How can a small protein satisfy both the backbone hydrogen bonds and the greasy side chains of another protein's β-strands, with charged residues close by? That was the problem posed by this site on an IstB-like ATP binding protein from Cyanophyceae. All structures and binding effects described here came from computation, not experiment.

The target: MSTLLKQLKLTNMLTHWEATESQALQQQWSYAQFLLSLCQQEADRRNQMRLKRAKKEAQLPAVKSLTNFEFEHCPSFNPAPLMQLADDDSWLDSATNCLFFGASGVGKTHLSLGLAQAMLEAGRRVKFFNALALVQQLQQDKQQLLLQSRLKKLDRFDLLVLDDLGYVQKSEAEPLSSLN

The starting minibinder: PFFIIIISDDDDDDDDSKFSIEKIKLHRDKDGDIVLELKFSFNDDDDDDDDAFVVFKGKNWIIIIDGKKIELEPN

The predicted pose of the binder on its target:
């Protein structure tokens, strides 16, 4: 039993199958109920490990929750569009980008990290970058002819979060009416 | 991959703006994609080889300015 479970990498089952068997006997489970319980426990463990690795890979600078955001510091801020994105990850399937723009101190970083956290929990692969550090890295990669390799490594993520950009000068941008 | 891009209109302590966005341009290209162009510069008056241009393209964008969602017209 244990050698085969180890070879199949069923780690939680290897450790806990006897306890689950005792519960199944006490509660008079069918064979199907017992098998489902073991499989569900293994699936849950694997999902927890996947989420743990995804969080480590994402390197979010802080864990933020959209439910804990203190909107009292930003009373003019409407959270509804952001909460819709957090509740449904389908926008990542439709080739949608998000741009957060606004004055410093309105909680954009908290909200973006909260959205990123929600996407991680939905099973998406996320990577956080300080945007200026990423730009510098990409310039260096271009000079060293490594840019295509870097871009390929980034393609494995579903979502890239670029934060800590300062805009010092509001240039006269083309009027948005030209996008009609 | 898809992007969340966070840009602060930061005019307080400039110590975190050594590399700042000098220009932002948002337009639609001839293929109908929405293009965000960013020009970066160093604040230490080295304005030649340190400038960088980054271009993001996508069919769809959700743009939030000061907490309000902005709808882009396809035209």

Residues numbered up to 75 below are the binder's, and higher numbers are the target's. Each candidate was built from, and compared with, the best design so far, called the reference. The starting design could not be placed reliably on the target.

The first candidate, I21L/I64F, was expected to enhance affinity and became the reference. A defined complex emerged, in which L21 on binder strand 2 lay against target Y167. On strand 5, F64 met target P81, L82, L85, C98 and F100 while pairing its backbone with L99 and F101. An aromatic ring plausibly suited this nonpolar patch, although neither change was tested alone.

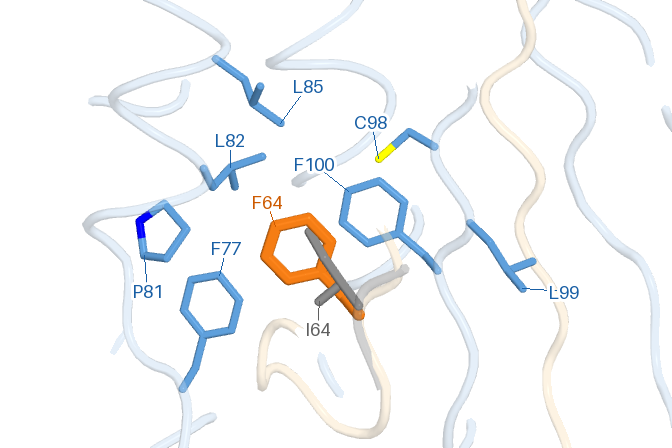
I64F is shown near target P81, L82, L85 and F100, with the old side chain gray, the new one orange and target residues blue. The close-ups each come from a single predicted structure, whose polar contacts are dashed; the description keeps to bonds found in a majority of the models.

With F2M/I62Y, predicted binding was greatly improved, and both changes were carried forward. On strand 1, the flexible M2 kept phenylalanine's contacts with target L92 and A95 and added T96. On strand 5, Y62 held L85 and T96 but gave up C98. Binder K57 and K59 gained hydrogen bonds to N97 and A95, respectively, while F64 lost some packing. A better fit along target residues 95–97 may explain the gain.

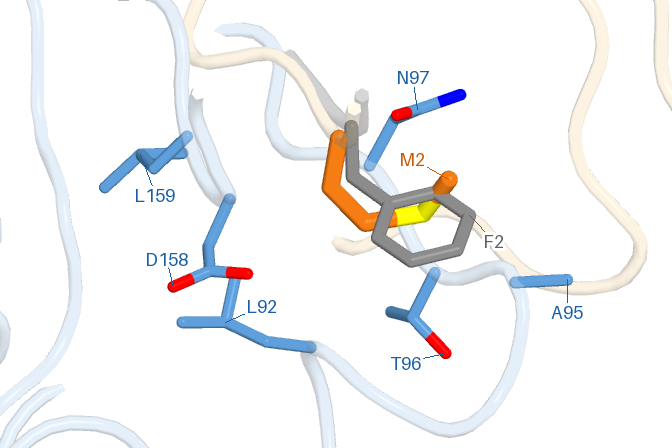
F2M is shown beside target L92, A95, T96 and D158.

F3E/N60S was expected to hurt badly, leaving no reliable complex. F3 had rested against target N97, L160 and L162, and N60 on strand 5 against T96. Burying a carboxylate beside leucines was probably costly, though the shorter serine may have contributed.

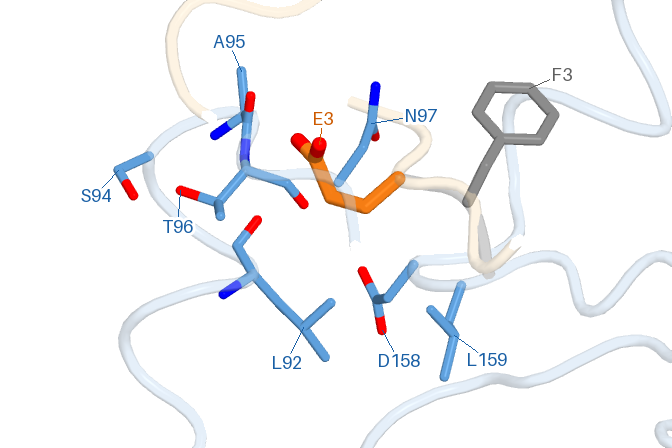
F3E is shown with target L92, A95, N97 and L159.

Predicted binding fell sharply with the next four changes.

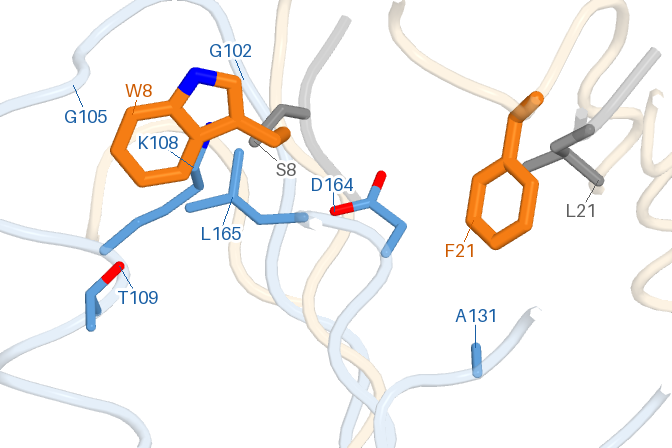
S8W and L21F are shown with target K108, D164 and L165.

I7S/S8N/N60Y/K68M was expected to reduce affinity greatly. I7 had packed against target L99, F101 and L165, whereas serine kept only F101 of these. N8 still bonded to D164 but lost K108 and the backbone pairing with L165 and Y167. Y60 preserved its predecessor's contacts, and loop residue M68 only grazed S76, where lysine had packed. The damage therefore seemed to center on strand 1.

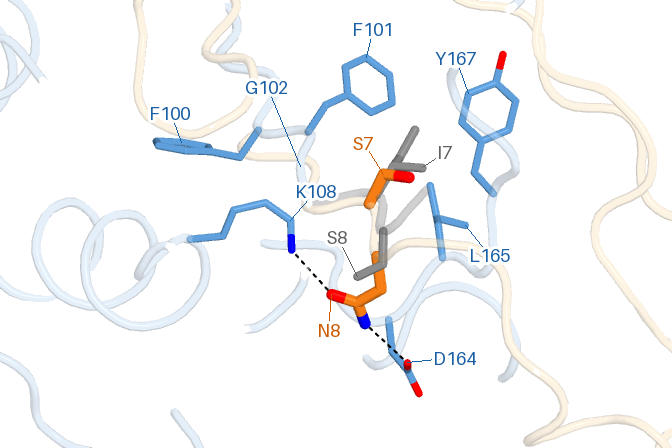
I7S and S8N are shown among target F101, K108, D164 and L165.

For F19Q/L21V/H27A/W61H, predicted binding was much reduced, and no dependable placement remained. Loop residue F19 had covered target L132, V135 and Q136, L21 had met L165 and Y167, and W61 on strand 5 had lain along residues 97–99. Smaller or more polar replacements probably stripped away nonpolar contact. H27 had scarcely reached the target.

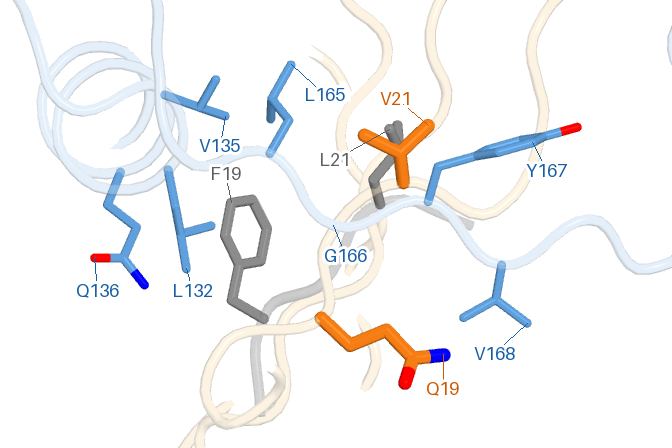
L21V and F19Q are shown near target L132, V135, L165 and Y167.

L21F/H27N/K30L/G58Y was expected to hurt severely, again without a credible complex. Of the replaced residues, only L21 had made substantial contact, with target L165 and Y167. Phenylalanine may have fitted poorly there, or tyrosine may have disturbed a backbone shape that glycine allowed in strand 4. The contacts could not distinguish these explanations.

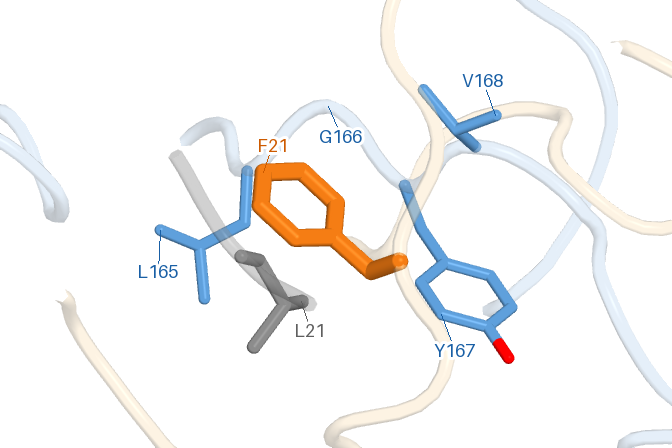
L21F, laid onto the reference's pose, is shown beside target L165, G166, Y167 and V168.

I5Y/N75F greatly reduced predicted binding, and the binder's position became uncertain. I5 had paired its backbone with target C98 and F100 and set its side chain against L99, while terminal N75 had no lasting contact. Crowding by tyrosine in the middle of strand 1 was thus the likelier cause.

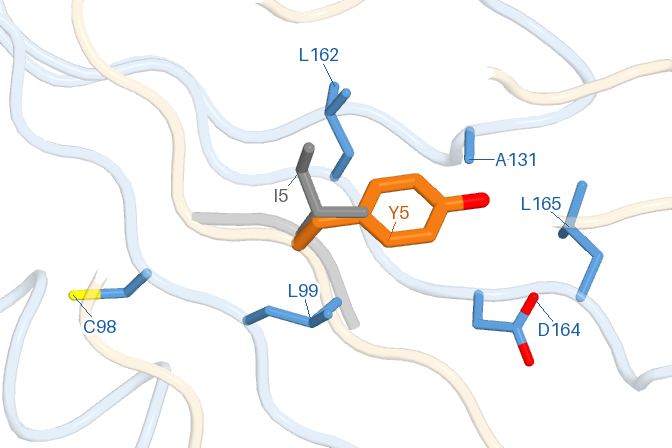
I5Y is shown with target C98, L99, L162 and L165.

I6T/S8D left predicted binding essentially unchanged, so the reference stayed. T6 lost isoleucine's contact with target S112, but this polar residue hydrogen-bonded to D163. D8 formed a salt bridge with K108 and a hydrogen bond to S104, at the price of sitting near the negative D164. Both positions kept their backbone pairing, and the gains and costs apparently balanced.

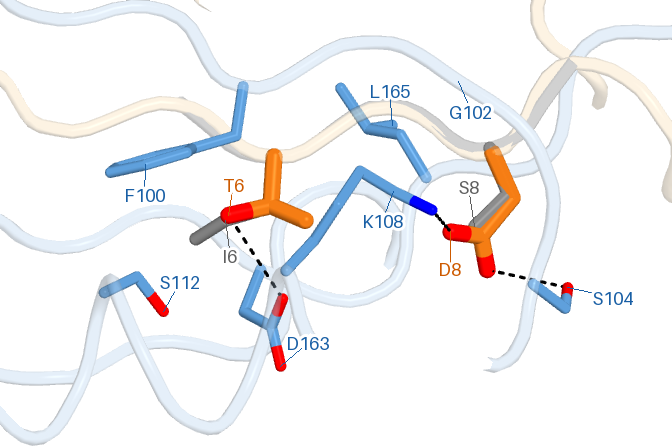
I6T and S8D are shown among target S104, K108, S112 and D163.

With I6G/R28F/F64V/N75S, expected affinity dropped steeply, and the complex was no longer well defined. Glycine removed the side chain that had met target K108, S112 and D163, and it generally favors strands poorly. Valine removed the ring that had covered P81, L82 and F100. Either loss could have mattered, whereas R28 and N75 had offered little or no contact.

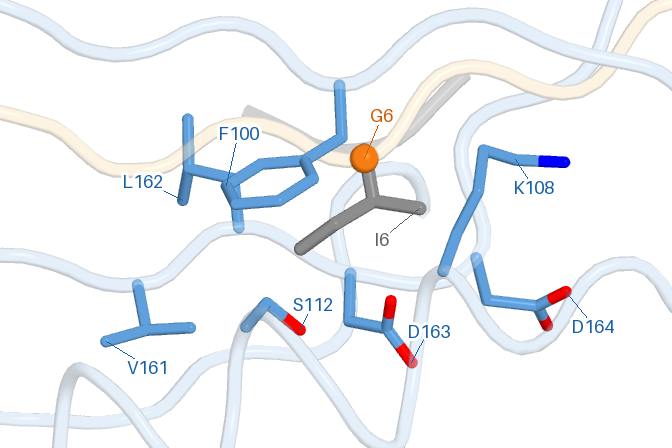
I6G is shown near target F100, K108, S112 and D163.

I4W/S17Y was expected to hurt greatly and gave no trustworthy arrangement. I4 on strand 1 had nestled among target F100, L115, L159 and V161, while loop residue S17 had only brushed L132. Tryptophan, although hydrophobic, was probably too large for the space that isoleucine filled.

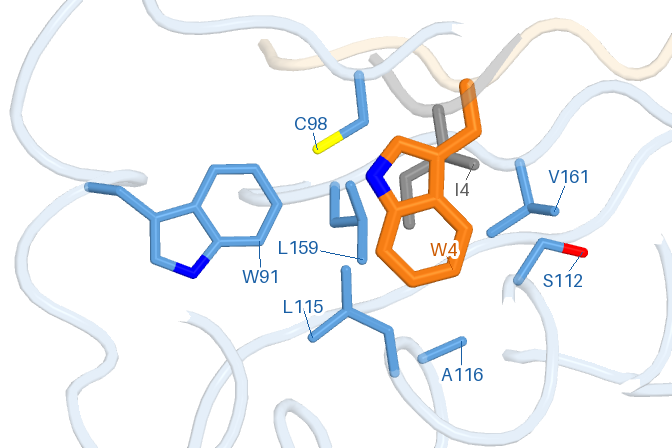
I4W is shown among target W91, L115, L159 and V161.

After S8T/W61H, predicted binding was strongly reduced. Threonine kept the bonds to target K108 and L165 but lost those to D164 and Y167, perhaps because of its extra methyl group. Histidine merely skimmed T96 and N97, where tryptophan had covered N97, C98 and L99. Both sites lost contacts, so neither change could take sole blame.

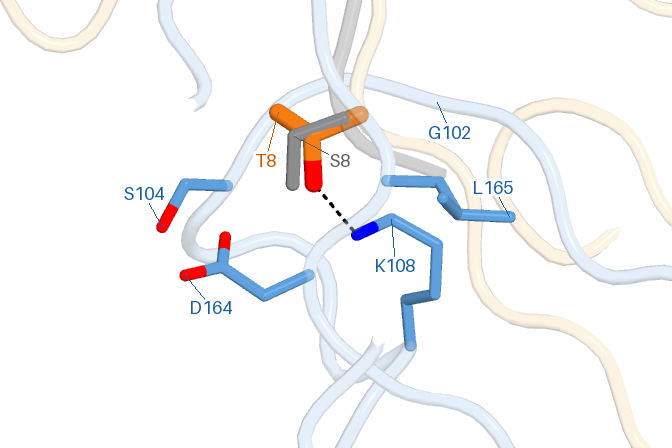
S8T is shown beside target K108, D164 and L165.

I7E/D10T was expected to reduce affinity. E7 gained a salt bridge with target K108 but surrendered packing against L99 and L165. In the following loop, T10 lost aspartate's contacts with A103 and S104, and nearby binder S8 lost its bonds to K108 and Y167. New charge pairing apparently could not repay these losses.

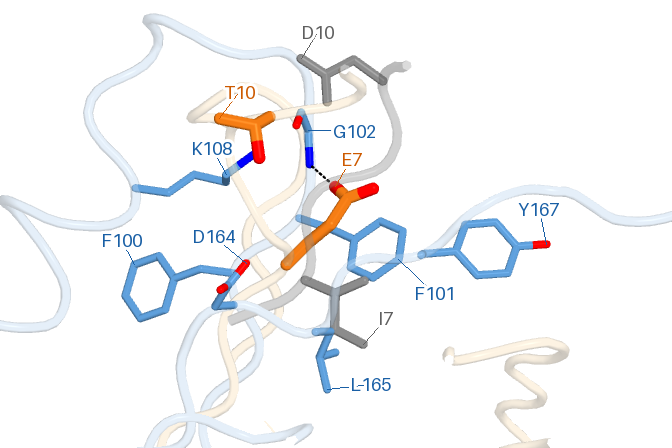
I7E and D10T are shown with target F101, K108, L165 and Y167.

I6V/D9E/E22K/I63R was expected to help, and this candidate became the reference. V6, β-branched like isoleucine, kept the backbone pairing and exchanged target S112 for F100, while binder I4 picked up S112. E9 retained F101 packing and the backbone bond to G102 but lost a bond to A103. K22 still hardly reached Y167, and R63 still lay against L99. Elsewhere, binder D10 left A103 and S104 to pair with Y167, and A52 gained contact with Q139. Strand 1 may have settled more favorably, but no single change could be credited.

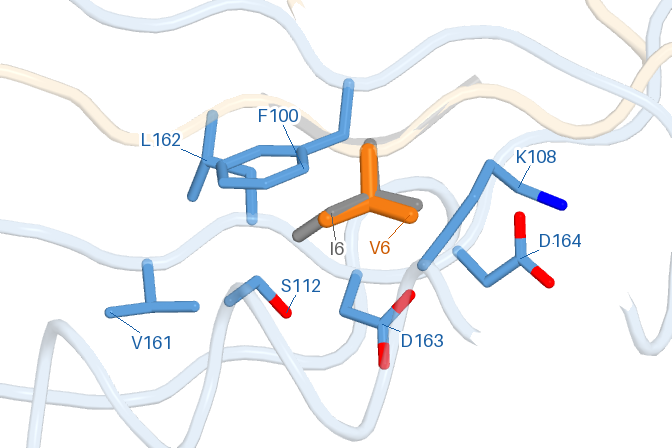
I6V is shown near target F100, K108, S112 and D163.

For I5S/D10K/K59Y/D66Q, predicted binding was far poorer, with no convincing complex. Serine removed the nonpolar bulk that I5 had placed against target L99. Loop residues D10, K59 and D66 had made backbone bonds with Y167, A95 and F101, respectively, which new side chains could have disturbed indirectly.

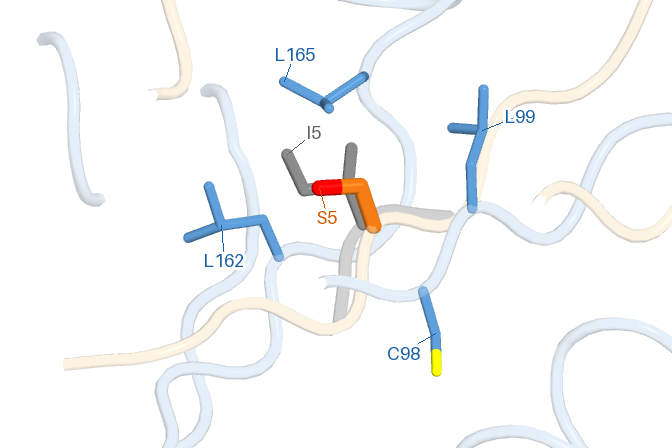
I5S is shown with target C98, L99, L162 and L165.

The best design overall carried F2M/I6V/D9E/I21L/E22K/I62Y/I63R/I64F. Its interface was confidently modelled, and its predicted binding was far better than the starting design's.

Its sequence: PMFIIVISEDDDDDDDSKFSLKKIKLHRDKDGDIVLELKFSFNDDDDDDDDAFVVFKGKNWYRFIDGKKIELEPN

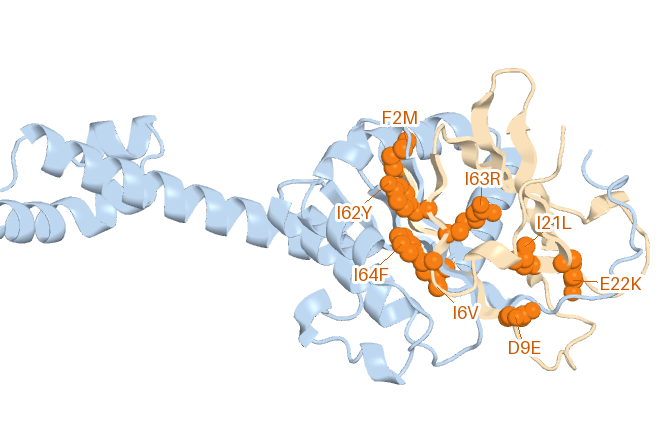
The whole final complex is shown with the target pale blue, the binder pale orange and side chains that differ from the start as orange spheres.

The predictions favored a binder that paired backbones with the target: strand 1 with both target segments 98–102 and 158–167, and strand 5 with residues 95–101. Along strand 1 they favored methionine at position 2, phenylalanine at 3 and medium-sized, branched nonpolar residues at 4–7. Position 8 suited a small polar residue that could engage target K108 while preserving backbone pairing. Serine did this, as did aspartate alongside T6. Broad aromatic side chains at binder positions 61, 62 and 64, together with F19 and L21, covered the surrounding surface.

Because changes always came in groups, the warnings remained inferences. The predictions disfavored bulky rings at binder positions 4, 5, 8 and 21, carboxylates at 3 and 7, very small residues at 5–7, and smaller replacements for the aromatics at 19, 61 and 64.